# Designing a minibinder for a thiol:disulfide interchange protein

The target is a thiol:disulfide interchange protein from Flavobacteriales.

Target sequence: MKKLILGVALCVATMGFSQKTMPSMKLKSLQGKTFSLTDGFNEKDRFYIFSFWATWCVPCIEELESFNELKEDWASKLNYQIVPVSIDDSRGARRIKPLVNGKGWEYDPILLDSNQALKRKLGIANPPYLVIVKNGEVIKTLSGMEPGGAERLLQELSEMK

Starting binder sequence: DSEEEFIEAVKKRMEELGIKLPEYYSSFLEEQIKEFYDRLSKEKTSFDDDDIYDFLVELSFAVIDKRKEERRQ

Predicted starting complex, target first:
Amino acid sequence: MKKLILGVALCVATMGFSQKTMPSMKLKSLQGKTFSLTDGFNEKDRFYIFSFWATWCVPCIEELESFNELKEDWASKLNYQIVPVSIDDSRGARRIKPLVNGKGWEYDPILLDSNQALKRKLGIANPPYLVIVKNGEVIKTLSGMEPGGAERLLQELSEMK
Amino acid sequence: DSEEEFIEAVKKRMEELGIKLPEYYSSFLEEQIKEFYDRLSKEKTSFDDDDIYDFLVELSFAVIDKRKEERRQ
């Protein structure tokens, strides 16, 4: 009854997970310095939370404000750094500094993806989007957060040790 | 350019950018647009895309402050 057709070796790439790393790219910061996404963020056992945002993105700004409010309490609980990455175009990037000053944010660096090349390379559709990196590896990504999500993330990362 | 044209331009840009506010914020949004346009029209006779993005930044602050006030009450 059965024709032996095509024992199609679906080479099932179900082992599925290759190691993910940040692209080998350089971005300028708001402060005028150039950062390698790999060499610039490679302190051992430090969580780097790349936060993709824009000045027109209400939930992004709420997320960064939440991380800012948590900073004092969490500085001794977790070895981490929030690295905001703006997807505002070159014209819109002029709004970043007034916004940051108006909110009293001290994030440094704030990276500029003004041509959205990094956003496209990572396949990010809409901010907010988080990429968490530790020891050169992307360990987690998040698109959007529920209320209280910033602290839940920091708690989760602290448990990963 | 008119207030109605500015309102329409802002709402169109919000849709293009995927900015959605809950329906119960609709009167708050209209108040924010009107207040911004009142200031803008005293300085300029027409608006451009920069003015729309300036408004969206102000809207972000206003929404965040409103949500903080609601949580306290």

Every structure and binding outcome described here is computationally predicted rather than measured.

## Binder helix 3 and its target partners

Round 1. Introduce V63->L with R67->K and what you get is a large improvement in predicted binding. Both positions lie in binder helix 3. Leucine rests against target V58 as valine did, and its longer reach may fit that hydrophobic surface better. Lysine keeps the salt bridge to target E62 but gives up arginine's packing there. Binder I64 also gains contact with target V58, while some contacts with target R95 and K103 disappear. Neither substitution can be credited alone, and both enter the reference, the best design so far.

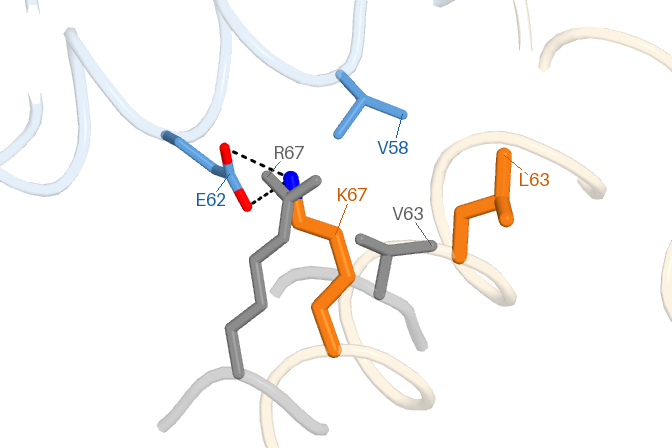
V63->L and R67->K beside target V58 and E62, with old side chains in gray, new ones in orange and target residues in blue. In every panel, a dashed line is a polar contact in that particular model; the text counts only contacts that most of the models share.

Round 2. The variant assessed here carries L63->E and I64->L, and its predicted binding is far weaker than that of the reference. Binder L63 and I64 cover target V58, with I64 also reaching target I61. The variant cannot be placed reliably on the target, so its contacts are unknown. A carboxylate may be costly on this nonpolar patch, and leucine's different branching may fit it poorly.

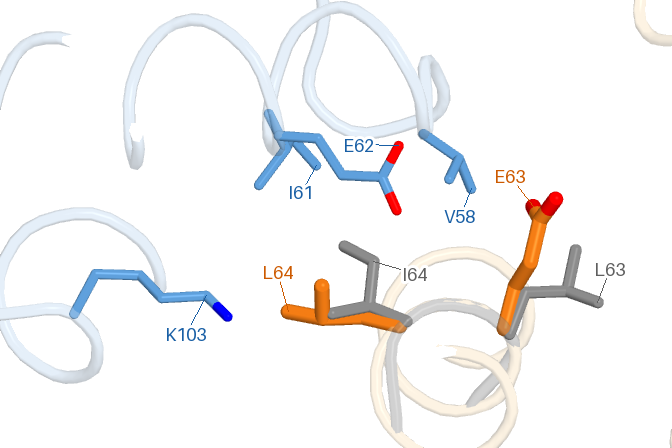
L63->E and I64->L, overlaid on the reference pose, near target V58 and I61.

Round 3. The combined D50->E and V57->E change greatly hurts predicted binding. In reference helix 3, D50 forms a salt bridge with target R91, and V57 lies against target T55 and R95. No dependable binding arrangement emerges for the variant. Glutamate keeps the charge at position 50 but extends it, and at 57 it puts charge into a compact packing site, so either could be responsible. The reference stands.

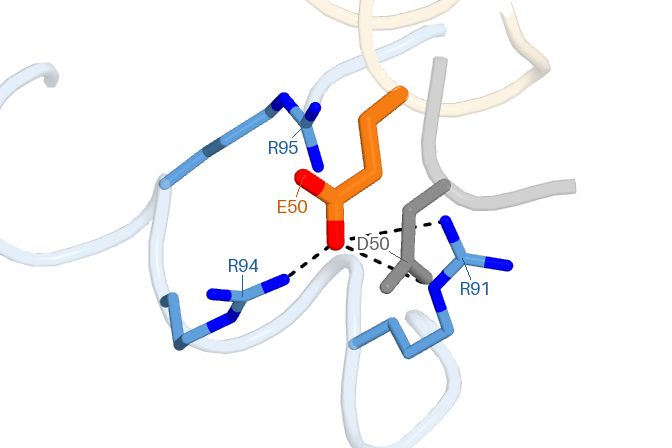
D50->E with target R91, R94 and R95.

Round 4. The outcome of S26->A with F61->Q is a gain in predicted binding. Binder position 26, in helix 2, makes no lasting target contact before or after, although alanine may stabilize the helix. In helix 3, F61 lay against target L99, whereas Q61 hydrogen bonds to target K103, suggesting that a polar group suits this spot. Binder Y53 also regains packing with target R95. The two effects are not separated, and both substitutions join the reference.

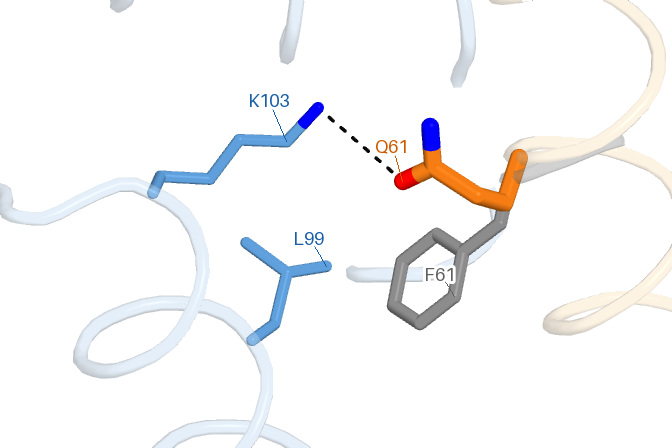
F61->Q with target L99 and K103.

## Around target W56

Round 5. Y53->R and D54->F, applied together, yield a binder predicted to be much looser. In reference helix 3, Y53 hydrogen bonds to target W56 and D88 and nestles against target W56, G92 and R95, while binder D54 pairs with the charge of target R95. The variant's placement is uncertain. It exchanges an aromatic ring for a positive charge and removes a negative one beside target arginines, a plausible mismatch. Neither substitution is kept.

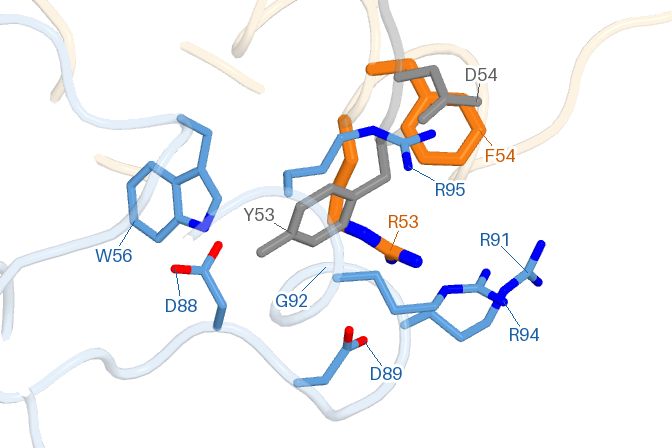
Y53->R and D54->F among target W56, D88, G92 and R95.

Round 6. Introduce L17->F and you get a steep decline in predicted binding. This helix 1 residue touches target W56 as either leucine or phenylalanine, so the contacts do not explain the loss. The larger, rigid ring may simply fit less well. L17 stays.

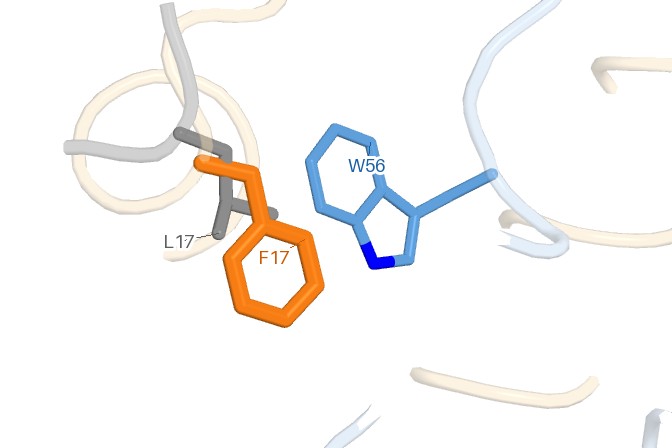
L17->F beside target W56.

Round 7. It is the I19->L variant that is assessed next, and its computed binding is far weaker than the reference's. Both side chains reach from a binder loop to target W56, so again the contacts offer no explanation. Because the two are isomers, the result suggests that branching matters here. I19 is retained.

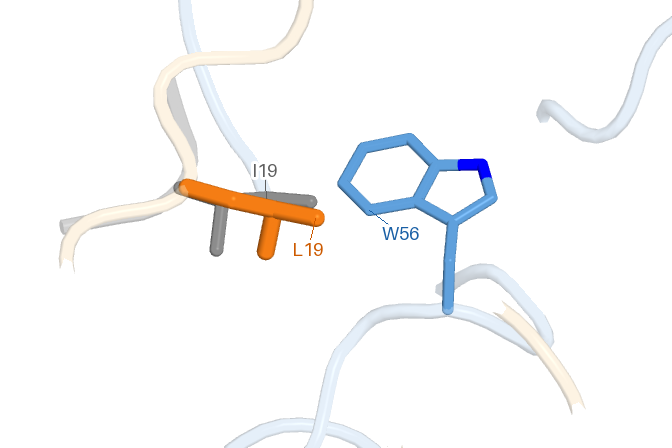
I19->L beside target W56.

Round 8. The Y53->L and S60->P change severely hurts modelled binding. Both reference residues lean on target W56 from helix 3, and binder S60 also hydrogen bonds to the backbone of target T55. The variant has no trustworthy pose. Leucine cannot make tyrosine's hydrogen bonds, while proline lacks serine's hydroxyl and may bend the helix. The pair is discarded.

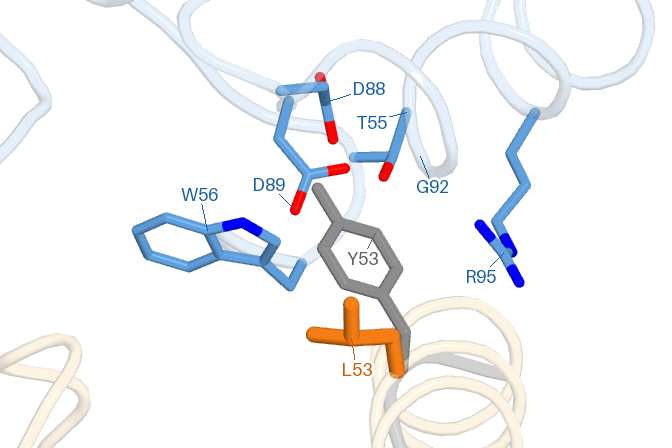
Y53->L, overlaid on the reference pose, near target W56, D88 and R95.

## Charged partners: target E62, R91 and R95

Round 9. The outcome of G18->P with K67->E is a loss of predicted binding. In the binder loop, G18 only grazes target N126, and P18 settles against it. In helix 3, the salt bridge from K67 to target E62 gives way to neighboring negative charges. Elsewhere, binder R13 gains a salt bridge to target D89, and binder Y53 loses its packing with target R95. Repulsion may outweigh the added contacts, though proline could carry its own cost. The reference is unchanged.

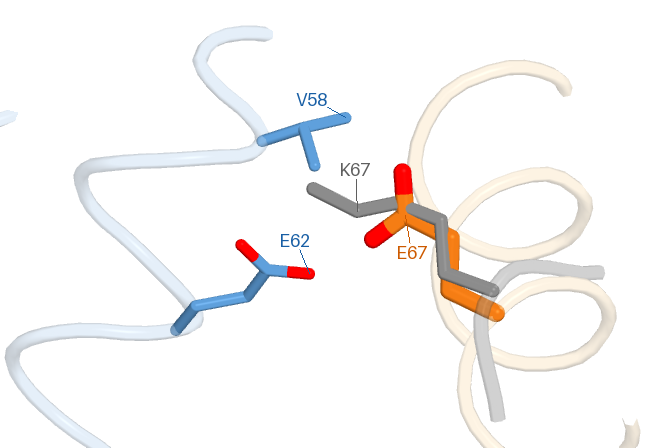
K67->E with target V58 and E62.

Round 10. L17->R and D54->K, applied to the reference, yield a much looser binder in the prediction, with no clear position on the target. Arginine brings charge to a hydrophobic contact with target W56, and lysine replaces the acidic partner of target R95 with a like charge. Either could disrupt the interface, and neither is adopted.

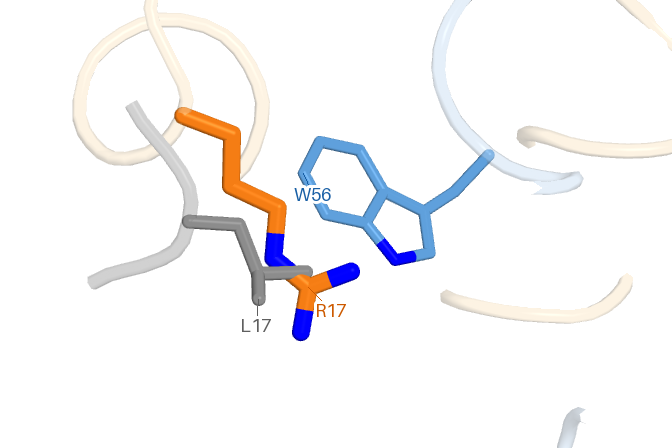
L17->R beside target W56.

Round 11. Introduce D50->Q and what you get is an improvement in predicted binding. Binder D50 had a salt bridge to target R91 and a backbone hydrogen bond with target R95. Q50 still lies against target R91 but now hydrogen bonds to its backbone. Binder Y53 shifts its packing from target R95 to R91, and binder D54 gains packing with target R95. This fit apparently outweighs both the lost salt bridge and the approach of binder R13 to the like charge of target R91. Q50 enters the reference.

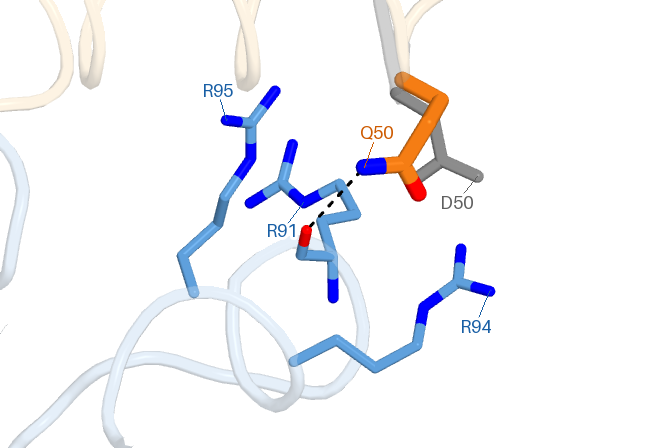
D50->Q with target R91, R94 and R95.

## Packing around target T55, W56 and V58

Round 12. The variant under assessment combines L17->Y and S27->D, and its predicted binding falls far below the reference's. Its geometry on the target is unresolved. Tyrosine may fit poorly where binder L17 met target W56, echoing phenylalanine. Binder S27 has no consistent target contact, but aspartate could destabilize helix 2, where it sits. Both substitutions are dropped.

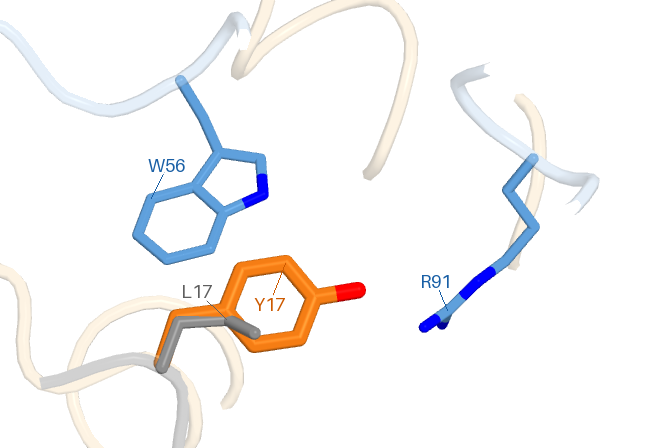
L17->Y, overlaid on the reference pose, near target W56 and R91.

Round 13. The I19->P and Q50->D change sharply hurts predicted binding and leaves no reliable pose. Aspartate undoes round 11, removing the amide that bonds to the backbone of target R91. Earlier designs docked with D50, however, so proline probably adds a penalty, perhaps by reshaping the binder loop at target W56. The reference holds.

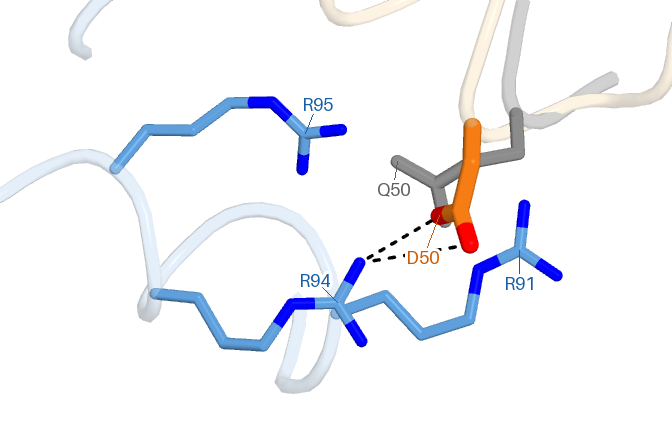
Q50->D with target R91, R94 and R95.

Round 14. The outcome of L63->F with I64->K is a large loss of computed binding. The reference's aliphatic pair covers target V58 and I61, and how the variant would sit is unclear. Phenylalanine may crowd the patch, while lysine would bring a charge that is costly to bury. Neither is carried forward.

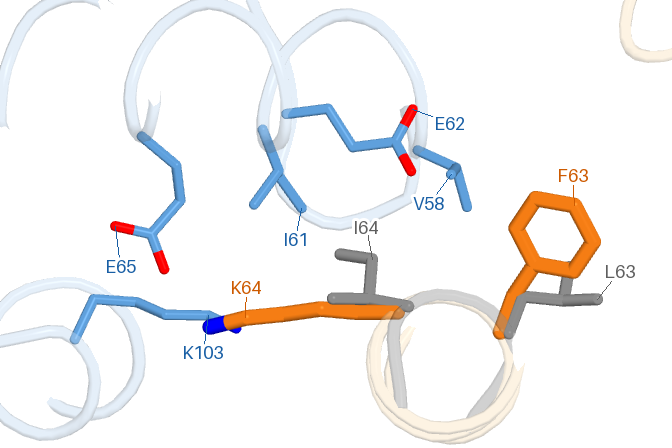
L63->F and I64->K, overlaid on the reference pose, near target V58, I61 and E62.

Round 15. I19->A, applied alone, yields a binder expected to be far looser, and no convincing complex is predicted. Alanine's methyl group probably cannot cover target W56 as isoleucine does. Together with round 7, this suggests that the loop position needs both bulk and a particular shape. I19 stays.

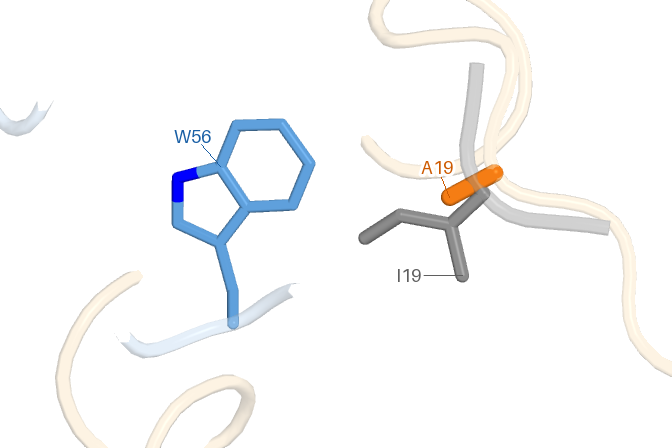
I19->A, overlaid on the reference pose, beside target W56.

Round 16. Introduce D54->K with L56->Q and the result is a large decline in predicted binding. In reference helix 3, D54 both packs and forms a salt bridge with target R95, while L56 only brushes target W56. The variant's contacts cannot be established. Lysine may repel target R95, and glutamine may disturb the binder's own hydrophobic packing. Both are set aside.

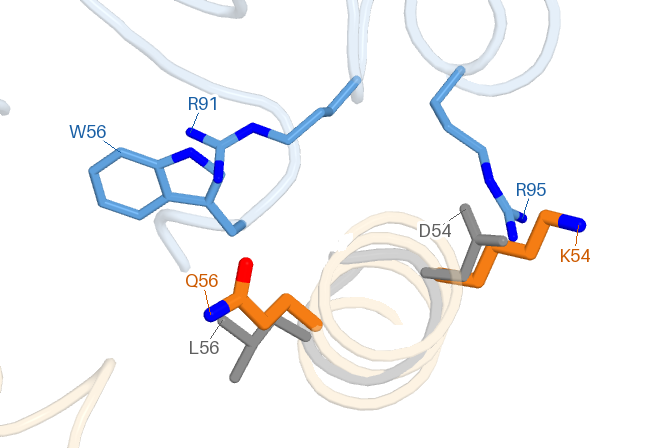
D54->K and L56->Q, overlaid on the reference pose, near target W56, R91 and R95.

Round 17. It is the L17->I and V57->E variant that is assessed here, and its modelled binding is much weaker than the reference's, with no dependable placement. Isoleucine alters the shape offered to target W56, and glutamate replaces valine's nonpolar contact with target T55 and R95. Both variants containing E57 fare badly despite that nearby arginine, but neither isolates its effect. The reference is kept.

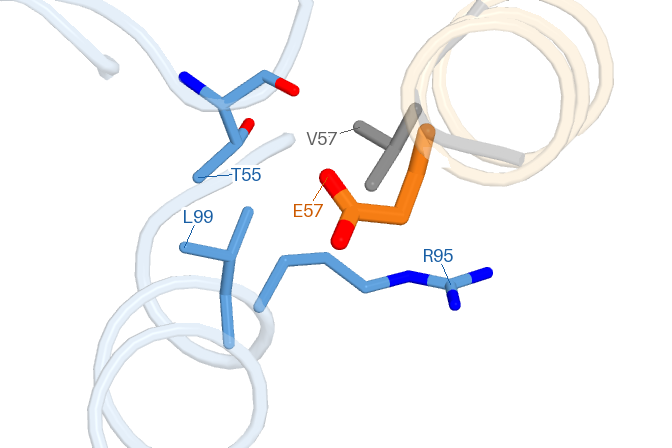
V57->E, overlaid on the reference pose, near target T55, R95 and L99.

## The whole interface

The best design overall carries S26->A, D50->Q, F61->Q, V63->L and R67->K. It is predicted to bind far better than the starting binder, and its interface is modelled with confidence.

Final binder sequence: DSEEEFIEAVKKRMEELGIKLPEYYASFLEEQIKEFYDRLSKEKTSFDDQDIYDFLVELSQALIDKKKEERRQ

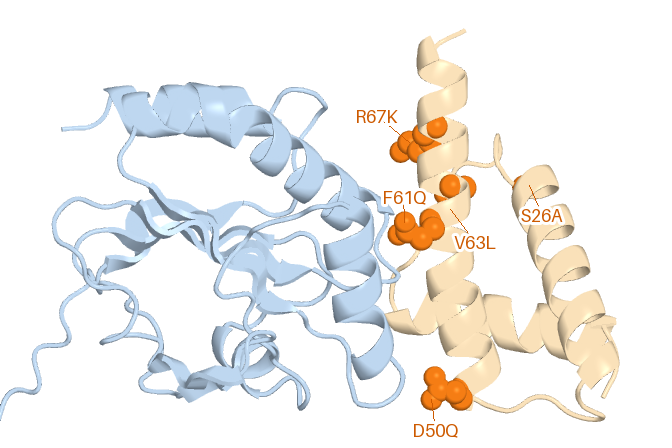
The final complex, with the target in pale blue, the binder in pale orange and side chains that differ from the start as orange spheres.

The predictions favor a binder that surrounds target W56 with closely fitted side chains: leucine at 17, isoleucine at 19, and hydrogen-bonding tyrosine and serine at 53 and 60. Single substitutions support the first two, as well as glutamine at 50, which reaches the backbone of target R91.

The other preferences rest on paired substitutions and are less certain. Binder positions 57, 63 and 64 appear to need aliphatic side chains over target T55, V58 and I61. Around them, the predictions favor an acid at 54 for target R95, a polar amide at 61 for target K103, and lysine at 67 for target E62. They disfavor aromatic rings at 17, a smaller or differently branched residue at 19, proline at 60, charges on the nonpolar contacts, and charge reversals facing target R95 or E62.